Mutating a minibinder against a Neochlamydia DUF302 protein

The binder covers a surface formed mainly by two helical stretches and the C-terminal tail of its target, a DUF302 domain-containing protein from unclassified Neochlamydia. Isoleucines lie there among lysines and other polar residues. The binder itself is a helical protein of 89 residues.

Target sequence: MSLPSYPFIVYSSAEPPSKIIEKLISIINAKNVALFALIDHAEEALKKGLKLPYEQLLIFGDPKTGTLLMQENPAIGIELPLKILVWQNDEGLTQIGYKDPTCLAANYGIKENLQILQKMNDTLNTWVKIALQQDKEII

Starting binder: SESLLDADDAAEDRSALDQILYLQERAPGLVEAFLDAFGEVVDELEEIYDEARGKSDAEQQQIADDYLRKEGKPFVREKLREADRARRQ

In silico complex, binder last:
């Protein structure tokens, strides 16, 4: 599935956003992928006396695949590593969003490593779907 | 002595993160075995979603749920039990 016009894909969940973040982190750990950062936007807003509902950004990736893309065009490095944003909307529902990496091919002239962008999109889609399994836990 | 895994099987499912935290506190030698087994389940789920590409999201989810119930969860549980027996010998 290629998403031709919109770079941002969003799924919704009735589970709390902290639970979704926990599931995503467990997947990252299990795949031995580097978790580079967890940015808590709501906490940073609070430090400045501003109100923002739950919003956290996961930044993660495998340097091997990112390096191959940046060898083809270093400028794509501004888009890497992969990111998933988890936030709570005005209705109290959890939103899980990510940018479709296959849209980066045209923007950065990626020709030789298109399969890497496709695999990145498949990974994002699959890991979000795994995290969305509401009533199933792994023992 | 009694296996930590056997004591917990009957009462409750844990999230993967809760399982990592539980093992880190109670049996840290099993954390790697859990992550390896869970990683293999994620690998299989990736294959499932790749092969189901083109089906609806609901159909893909149903196939993944069936795999997890019938195969993925039992696989993780058995790998942990194998590792627990091995480390206690």
């Amino acid at each position: 599935m290629s998403l031709p016009s919109y770079p941002f894909i969003v799924y919704s969940s009735a589970e709390p956003p902290s639970k979704i973040i926990e599931k995503l982190i467990s997947i990252i750990n299990a795949k031995n992928v580097a978790l580079f950062a967890l940015i808590d936007h709501a906490e940073e807003a609070l430090k400045k006396g501003l109100k923002l509902p739950y919003e956290q950004l996961l930044i993660f990736g495998d340097p091997k695949t990112g390096t191959l893309l940046m060898q083809e065009n270093p400028a794509i490095g501004i888009e890497l590593p992969l990111k998933i944003l988890v936030w709570q909307n005005d209705e109290g529902l959890t939103q899980i969003g990510y940018k479709d990496p296959t849209c980066l091919a045209a923007n950065y002239g990626i020709k030789e490593n298109l399969q890497i962008l496709q695999k990145m999109n498949d990974t994002l889609n699959t890991w979000v779907k795994i995290a969305l399994q509401q009533d199933k836990e792994i023992i | 002595s009694e296996s930590l895994l056997d004591a917990d099987d009957a009462a409750e499912d844990r999230s993967a993160l809760d399982q990592i935290l539980y093992l880190q506190e109670r049996a840290p030698g099993l954390v790697e075995a859990f992550l390896d087994a869970f990683g293999e389940v994620v690998d299989e789920l990736e294959e499932i979603y790749d092969e189901a590409r083109g089906k609806s999201d609901a159909e893909q989810q149903q196939i993944a749920d069936d795999y997890l119930r019938k195969e993925g969860k039992p696989f993780v549980r058995e790998k942990l039990r194998e590792a627990d027996r091995a480390r206690r010998q």

Every structure and effect on binding described here is computed, not measured. Each step is compared with the parent sequence, the best design so far.

Step 1. What does p.Arg14Leu + p.Asp57Glu + p.Arg77Trp do? In the binder, loop residue Arg14 hydrogen-bonds backbone to backbone with target Ile138. On helix 4, Asp57 forms a salt bridge with target Lys129 and Arg77 grazes target Ile139.

Result: The combination is predicted to be very harmful and is dropped. The binder cannot be placed reliably, and no single mutation can be blamed.

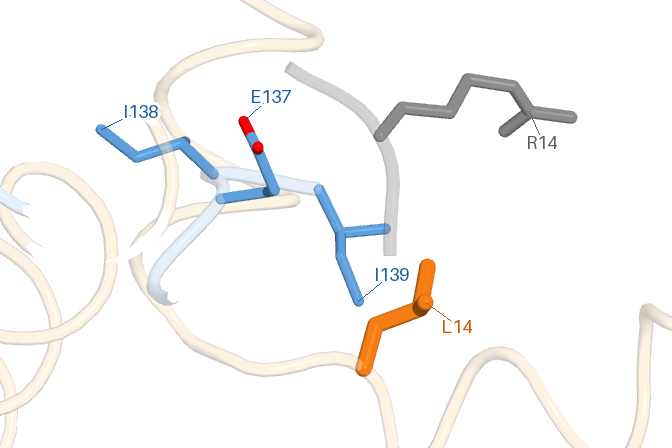
Binder p.Arg14Leu is overlaid on the parent pose near target Glu137, Ile138 and Ile139, with the old side chain gray, the new one orange and target residues blue. Each close-up shows one of several predicted models, with close polar atoms joined by dashes; some don't hold up in repeat predictions, and the text doesn't count them.

Step 2. How does p.Ile20His + p.Leu45Val + p.Arg77Lys fare? Binder Ile20, on helix 2, brushes target Ser26 and Asn29. Leu45, on helix 3, rests against target Ile130, and Arg77 just reaches target Ile139.

Result: This is a far poorer predicted binder, with no dependable position on the target. The shorter valine may fall short of Ile130, although the other mutations could also matter.

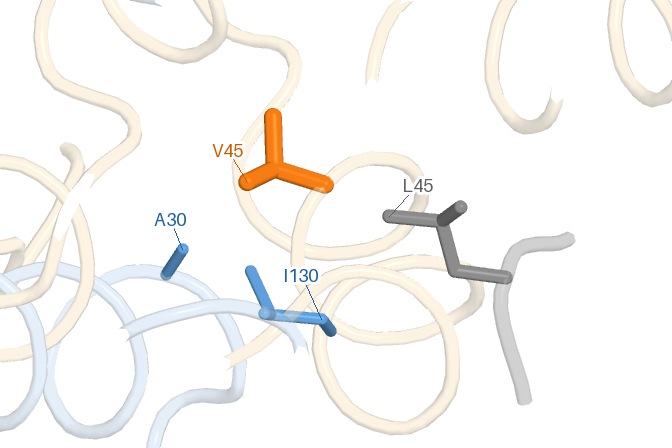
Binder p.Leu45Val is overlaid on the parent pose beside target Ala30 and Ile130.

Step 3. What follows from p.Gly39Trp? Gly39, on binder helix 3, lightly touches target Ala30 and Lys31.

Result: The mutation is predicted to be harmful, and the arrangement of the complex becomes uncertain. A bulky indole probably lacks room where glycine lets the helices approach.

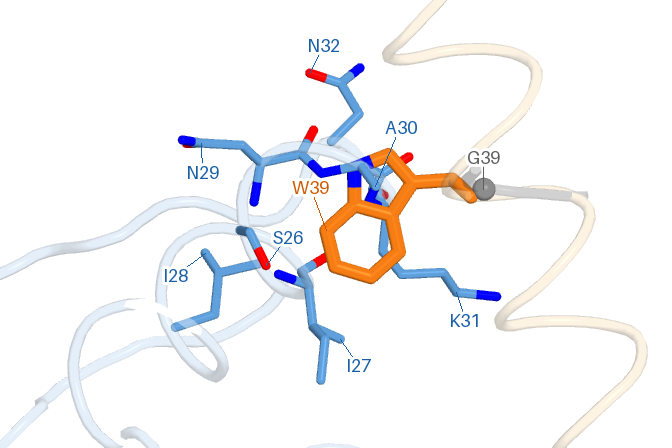
Binder p.Gly39Trp is overlaid on the parent pose facing target Ser26 through Asn32.

Step 4. What is the effect of p.Phe34Trp + p.Glu46Tyr, both on binder helix 3? Phe34 lies against target Ile138. Glu46 forms a salt bridge with target Lys31, contacts Thr126 and hydrogen-bonds to Trp127.

Result: A much poorer predicted binder emerges, without a trustworthy binding geometry. Tyrosine cannot supply the negative charge that complements Lys31, a plausible cause, but the larger ring at position 34 may contribute.

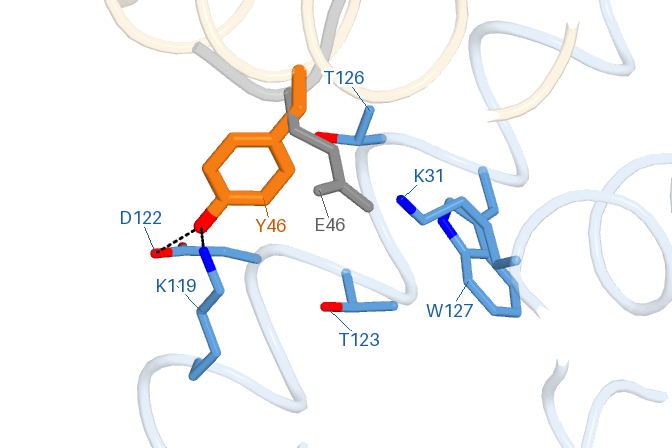
Binder p.Glu46Tyr appears among target residues including Lys31, Thr126 and Trp127.

Step 5. What happens with p.Asp13Asn + p.Leu35Lys? Binder loop residue Asp13 grazes target Glu137, while Leu35, on helix 3, sits against target Asn29 and Ala30.

Result: The pair is predicted to be helpful and enters the parent sequence. Asn13 still grazes Glu137, and Lys35 only brushes Ala30. Elsewhere, binder Arg53 gains a hydrogen bond to target Thr126, and binder Phe38 leaves target Ile138. Removing a negative charge near Glu137 may ease repulsion, but neither mutation is tested alone.

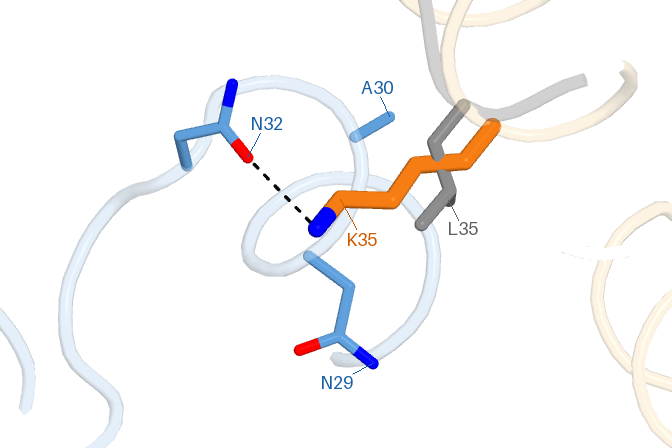
Binder p.Leu35Lys is shown with target Asn29, Ala30 and Asn32.

Step 6. How does the design respond to p.Ala64Val? Ala64, on binder helix 4, makes marginal contact with target Gln133.

Result: The variant is a poorer predicted binder. Valine touches Gln133 just as lightly, while the binder shifts and its Asp18 comes near the like-charged target Asp135. A beta-branched residue may suit this helix less well, though the local contact explains little.

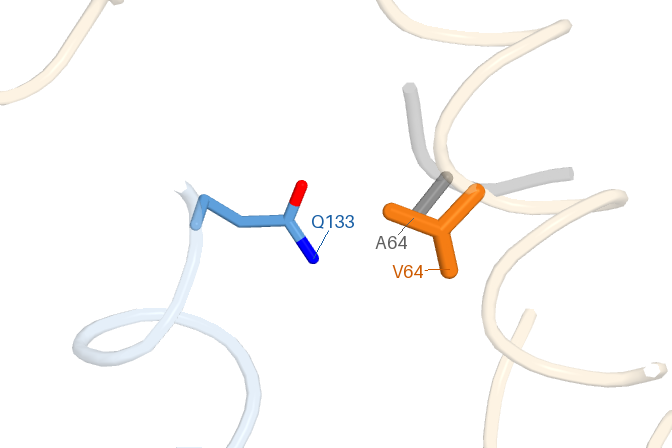
Binder p.Ala64Val is drawn next to target Gln133.

Step 7. What comes of p.Arg53Leu + p.Ala64Leu? From a binder loop, Arg53 hydrogen-bonds to target Asn125 and Thr126 and lies near the similarly positive Lys129. Binder Ala64 skims target Gln133.

Result: Together they are predicted to be severely harmful, leaving no reliable model of the complex. A leucine side chain cannot make arginine's hydrogen bonds, and extra bulk at position 64 may again be costly.

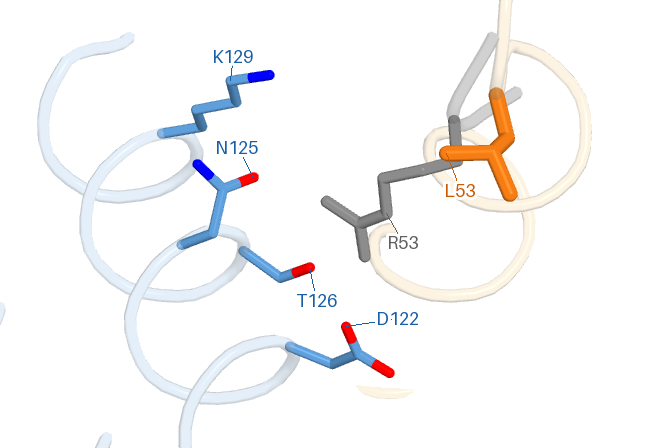
Binder p.Arg53Leu appears with target Asp122, Asn125, Thr126 and Lys129.

Step 8. What does p.Leu45Asn do? Binder Leu45 presses against target Ile130 from helix 3.

Result: This mutation alone gives a far poorer predicted binder, whose placement is unresolved. A polar amide is probably a bad partner for isoleucine. Along with the valine in step 2, this suggests a need for both hydrophobicity and reach.

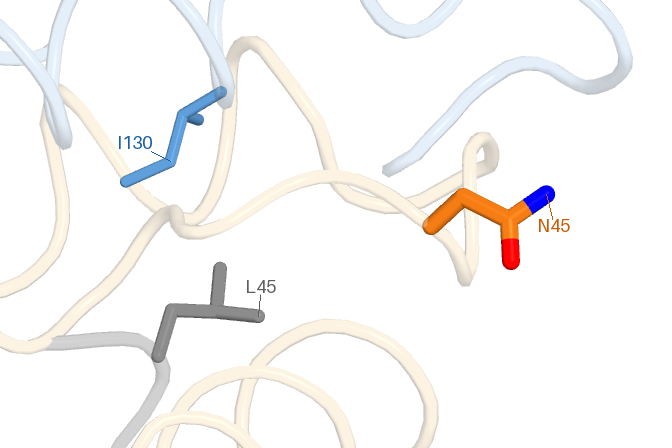
Binder p.Leu45Asn is overlaid on the parent pose beside target Ile130.

Step 9. How does p.Ala64Gln + p.Leu68Pro turn out? On binder helix 4, Ala64 just meets target Gln133 and Leu68 leans on target Ile138.

Result: The pair is predicted to be very harmful, and no credible docking remains. Proline lacks the backbone hydrogen that a helix uses for bonding, so it may distort helix 4. Glutamine at position 64 could share the blame.

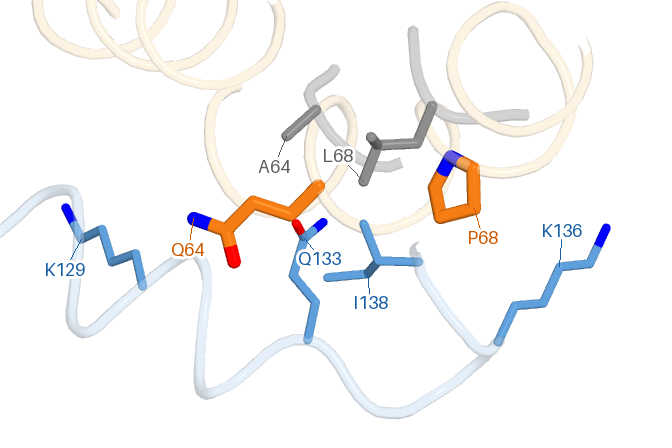
Binder p.Ala64Gln + p.Leu68Pro is overlaid on the parent pose with target Lys129, Gln133, Lys136 and Ile138.

Step 10. What follows from p.Ala11Gly + p.Asn13Asp + p.Lys55Leu, all in binder loops? Asn13 brushes target Glu137, while Ala11 and Lys55 have no consistent target partner.

Result: This is a poorer predicted binder, so the parent sequence stays. Asp13 grazes target Lys136 and Glu137, and the other two positions still lack partners. Renewed repulsion from Glu137 or a floppier loop could be responsible, but the contacts do not settle it.

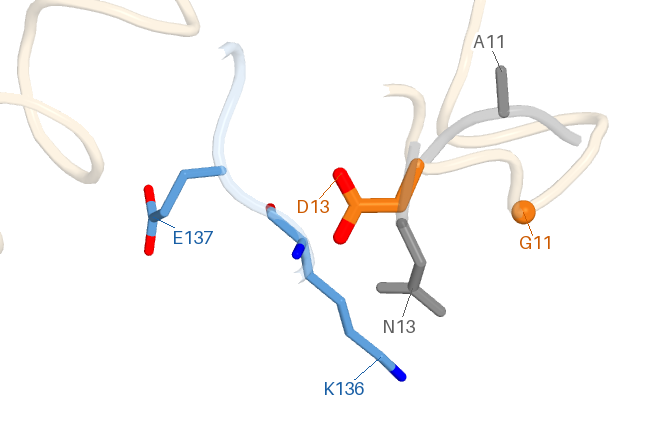
Binder p.Ala11Gly + p.Asn13Asp is shown with target Lys136 and Glu137.

Step 11. What is the effect of p.Glu78Arg? Glu78, on binder helix 4, makes no lasting contact with the target.

Result: The charge reversal is predicted to be helpful and is kept. Arg78 has no regular partner either, yet binder Asn13 gains a backbone-to-backbone hydrogen bond with target Lys136. Binder Ser15 now lies against target Gln134 and makes a backbone hydrogen bond to Asp135. The effect appears indirect, by a route the contacts do not reveal.

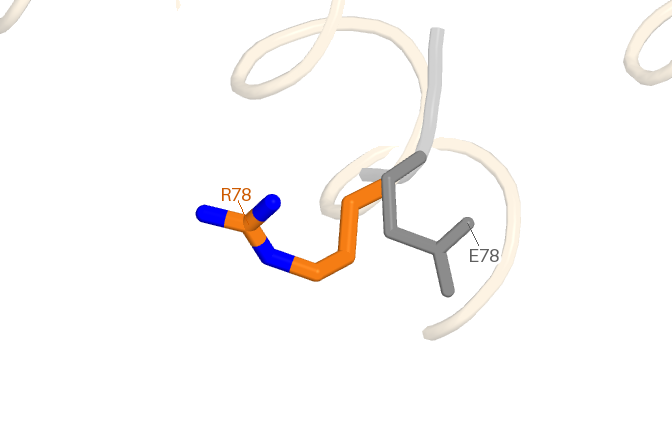
Binder p.Glu78Arg is shown with no target residue close enough to draw.

Step 12. What happens with p.Glu44Arg + p.Lys70Ser? Neither Glu44, on binder helix 3, nor Lys70, on helix 4, consistently touches the target.

Result: The outcome is a much poorer predicted binder. The new residues find no steady partners, but the binder moves, losing the loop contacts gained in step 11. Its Leu17 meets target Glu22, its Asp18 approaches that same negative charge, and its Phe38 returns to target Ile138. The looser hold of the loop on the tail may explain the loss, though why the binder moves is unclear.

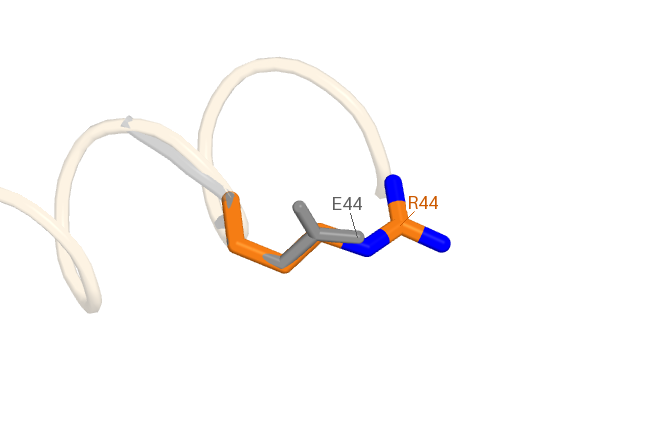
Binder p.Glu44Arg appears without target residues, as none lies nearby.

Step 13. How does p.Asp18Ser fare? Asp18, on binder helix 2, forms salt bridges with target Lys19 and Lys23 but also lies near the target's acidic Glu15 and Asp135.

Result: The mutation is predicted to be very harmful and is not kept. Ser18 has no stable contact, and the binder repositions, with Leu17 against target Glu22 and both Gln19 and Phe34 against target Ile139. The loop contacts from step 11 disappear again. In this parent sequence, the salt bridges may help hold the binder in register.

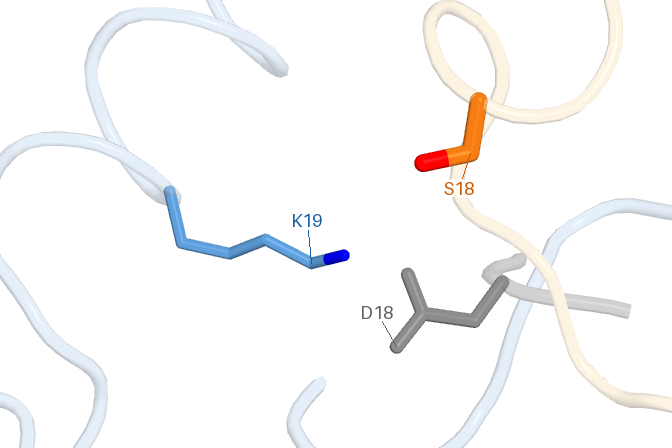
Binder p.Asp18Ser is shown near target Lys19, with the parent overlaid on the variant's pose.

Step 14. What comes of p.Asp18Ser + p.Val31Pro + p.Asp50Glu? Binder Asp18 pairs with target Lys19 and Lys23, close to Glu15 and Asp135. On binder helix 3, Val31 has no regular target partner and Asp50 sits near the like-charged target Asp122.

Result: This is a better predicted binder and becomes the parent sequence. Ser18 now hydrogen-bonds to target Asp135, while Pro31 and Glu50 make no persistent contact. Binder Tyr49 gains packing against target Ile130, and binder Arg53 loses its hydrogen bond to target Thr126. Since serine alone fares badly, one or both companions apparently change its setting. Proline might adjust helix 3, or glutamate might relieve repulsion from Asp122.

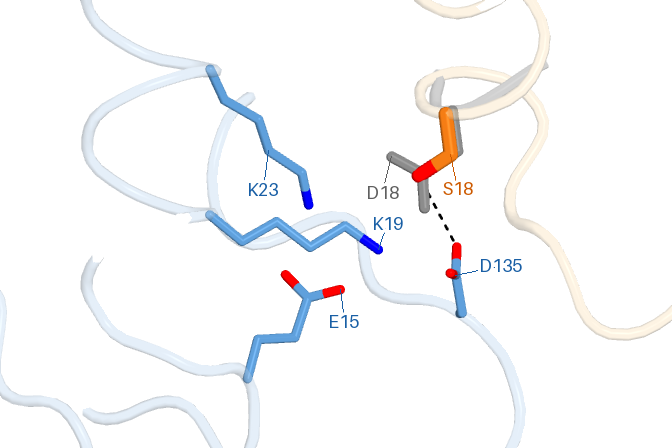
Binder p.Asp18Ser appears with target Glu15, Lys19, Lys23 and Asp135.

Step 15. What does p.Glu12Trp do? Binder loop residue Glu12 has no sustained contact with the target.

Result: Tryptophan here is predicted to be strongly harmful. It settles against target Ile139, but the binder shifts and its Ser15 hydrogen-bonds to target Glu22. Binder Asn13, Arg14 and Ser15 lose their respective interactions with target Lys136, Asp135 and Gln134. The new hydrophobic contact seems to cost the loop its alignment with the tail.

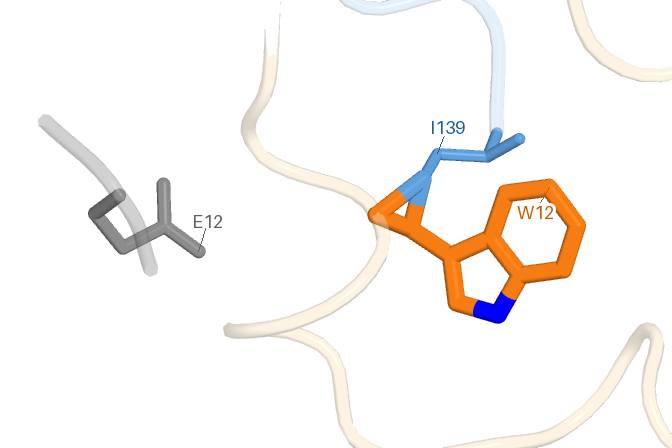
Binder p.Glu12Trp is shown by target Ile139, with the parent overlaid on the variant's pose.

Step 16. How does p.Asn13Asp + p.Gln24Arg + p.Glu50Asp turn out? Binder Asn13 shares a backbone hydrogen bond with target Lys136 and rests on Ile138. Gln24, on binder helix 2, and Glu50, on helix 3, lack regular partners.

Result: The set is predicted to be harmless but brings no clear gain, so the parent sequence stays. Asp13 keeps the earlier contacts and also lies against target Lys136. Arg24 adds a salt bridge to target Glu22 and a hydrogen bond to Ser26, while Asp50 has no steady partner. The mutations may each matter little, or gains and losses may cancel.

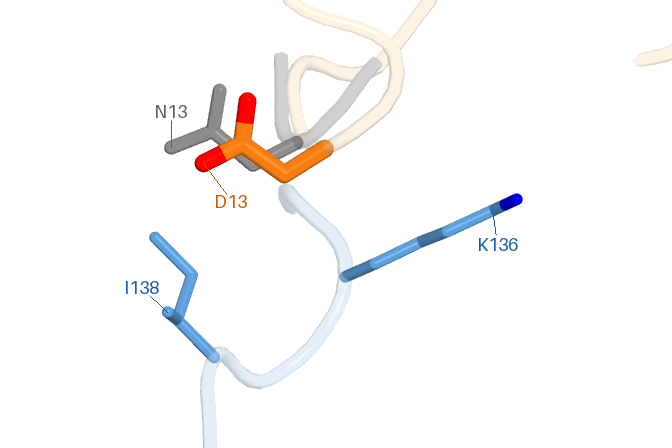
Binder p.Asn13Asp is drawn with target Lys136 and Ile138.

The best design overall comes from step 14 and is a far better predicted binder than the start, with a confidently modelled interface. It carries p.Asp13Asn + p.Asp18Ser + p.Val31Pro + p.Leu35Lys + p.Asp50Glu + p.Glu78Arg.

Final binder: SESLLDADDAAENRSALSQILYLQERAPGLPEAFKDAFGEVVDELEEIYEEARGKSDAEQQQIADDYLRKEGKPFVRRKLREADRARRQ

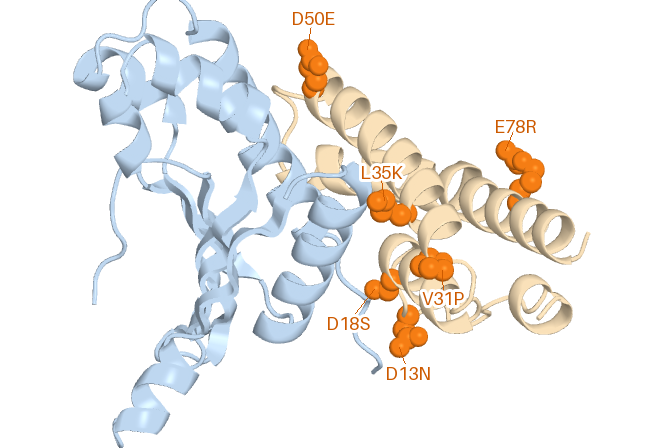
The whole final complex shows the target in pale blue and the binder in pale orange, with side chains that differ from the start as orange spheres.

For this target, the predictions favor a hydrophobic center on binder helix 3. Phe38 and Val42 cover target Ile27, while Leu45 and Tyr49 cover target Ile130, with the most direct evidence supporting leucine at position 45. Beside them, the binder's acidic Asp43 and Glu46 pair with target Lys31, and its Gln60 and Gln61 hydrogen-bond to target Lys129. Several of these roles rest on the modelled structure alone. The predictions also favor keeping binder residues 13 to 15 along the target's tail, held partly by backbone hydrogen bonds. Arg78 seems to support this indirectly, and serine at position 18 is favored only in the company of other mutations.

The changes to avoid, as predicted, are bulk at binder positions 12, 39 and 64, a polar residue at 45, and losing the charge at 18 on its own. Replacing Glu46 or Arg53 with uncharged residues and putting proline at 68 are also suspect, though tested only in combinations. A new contact is unlikely to pay if it draws the binder's loop away from the target's tail.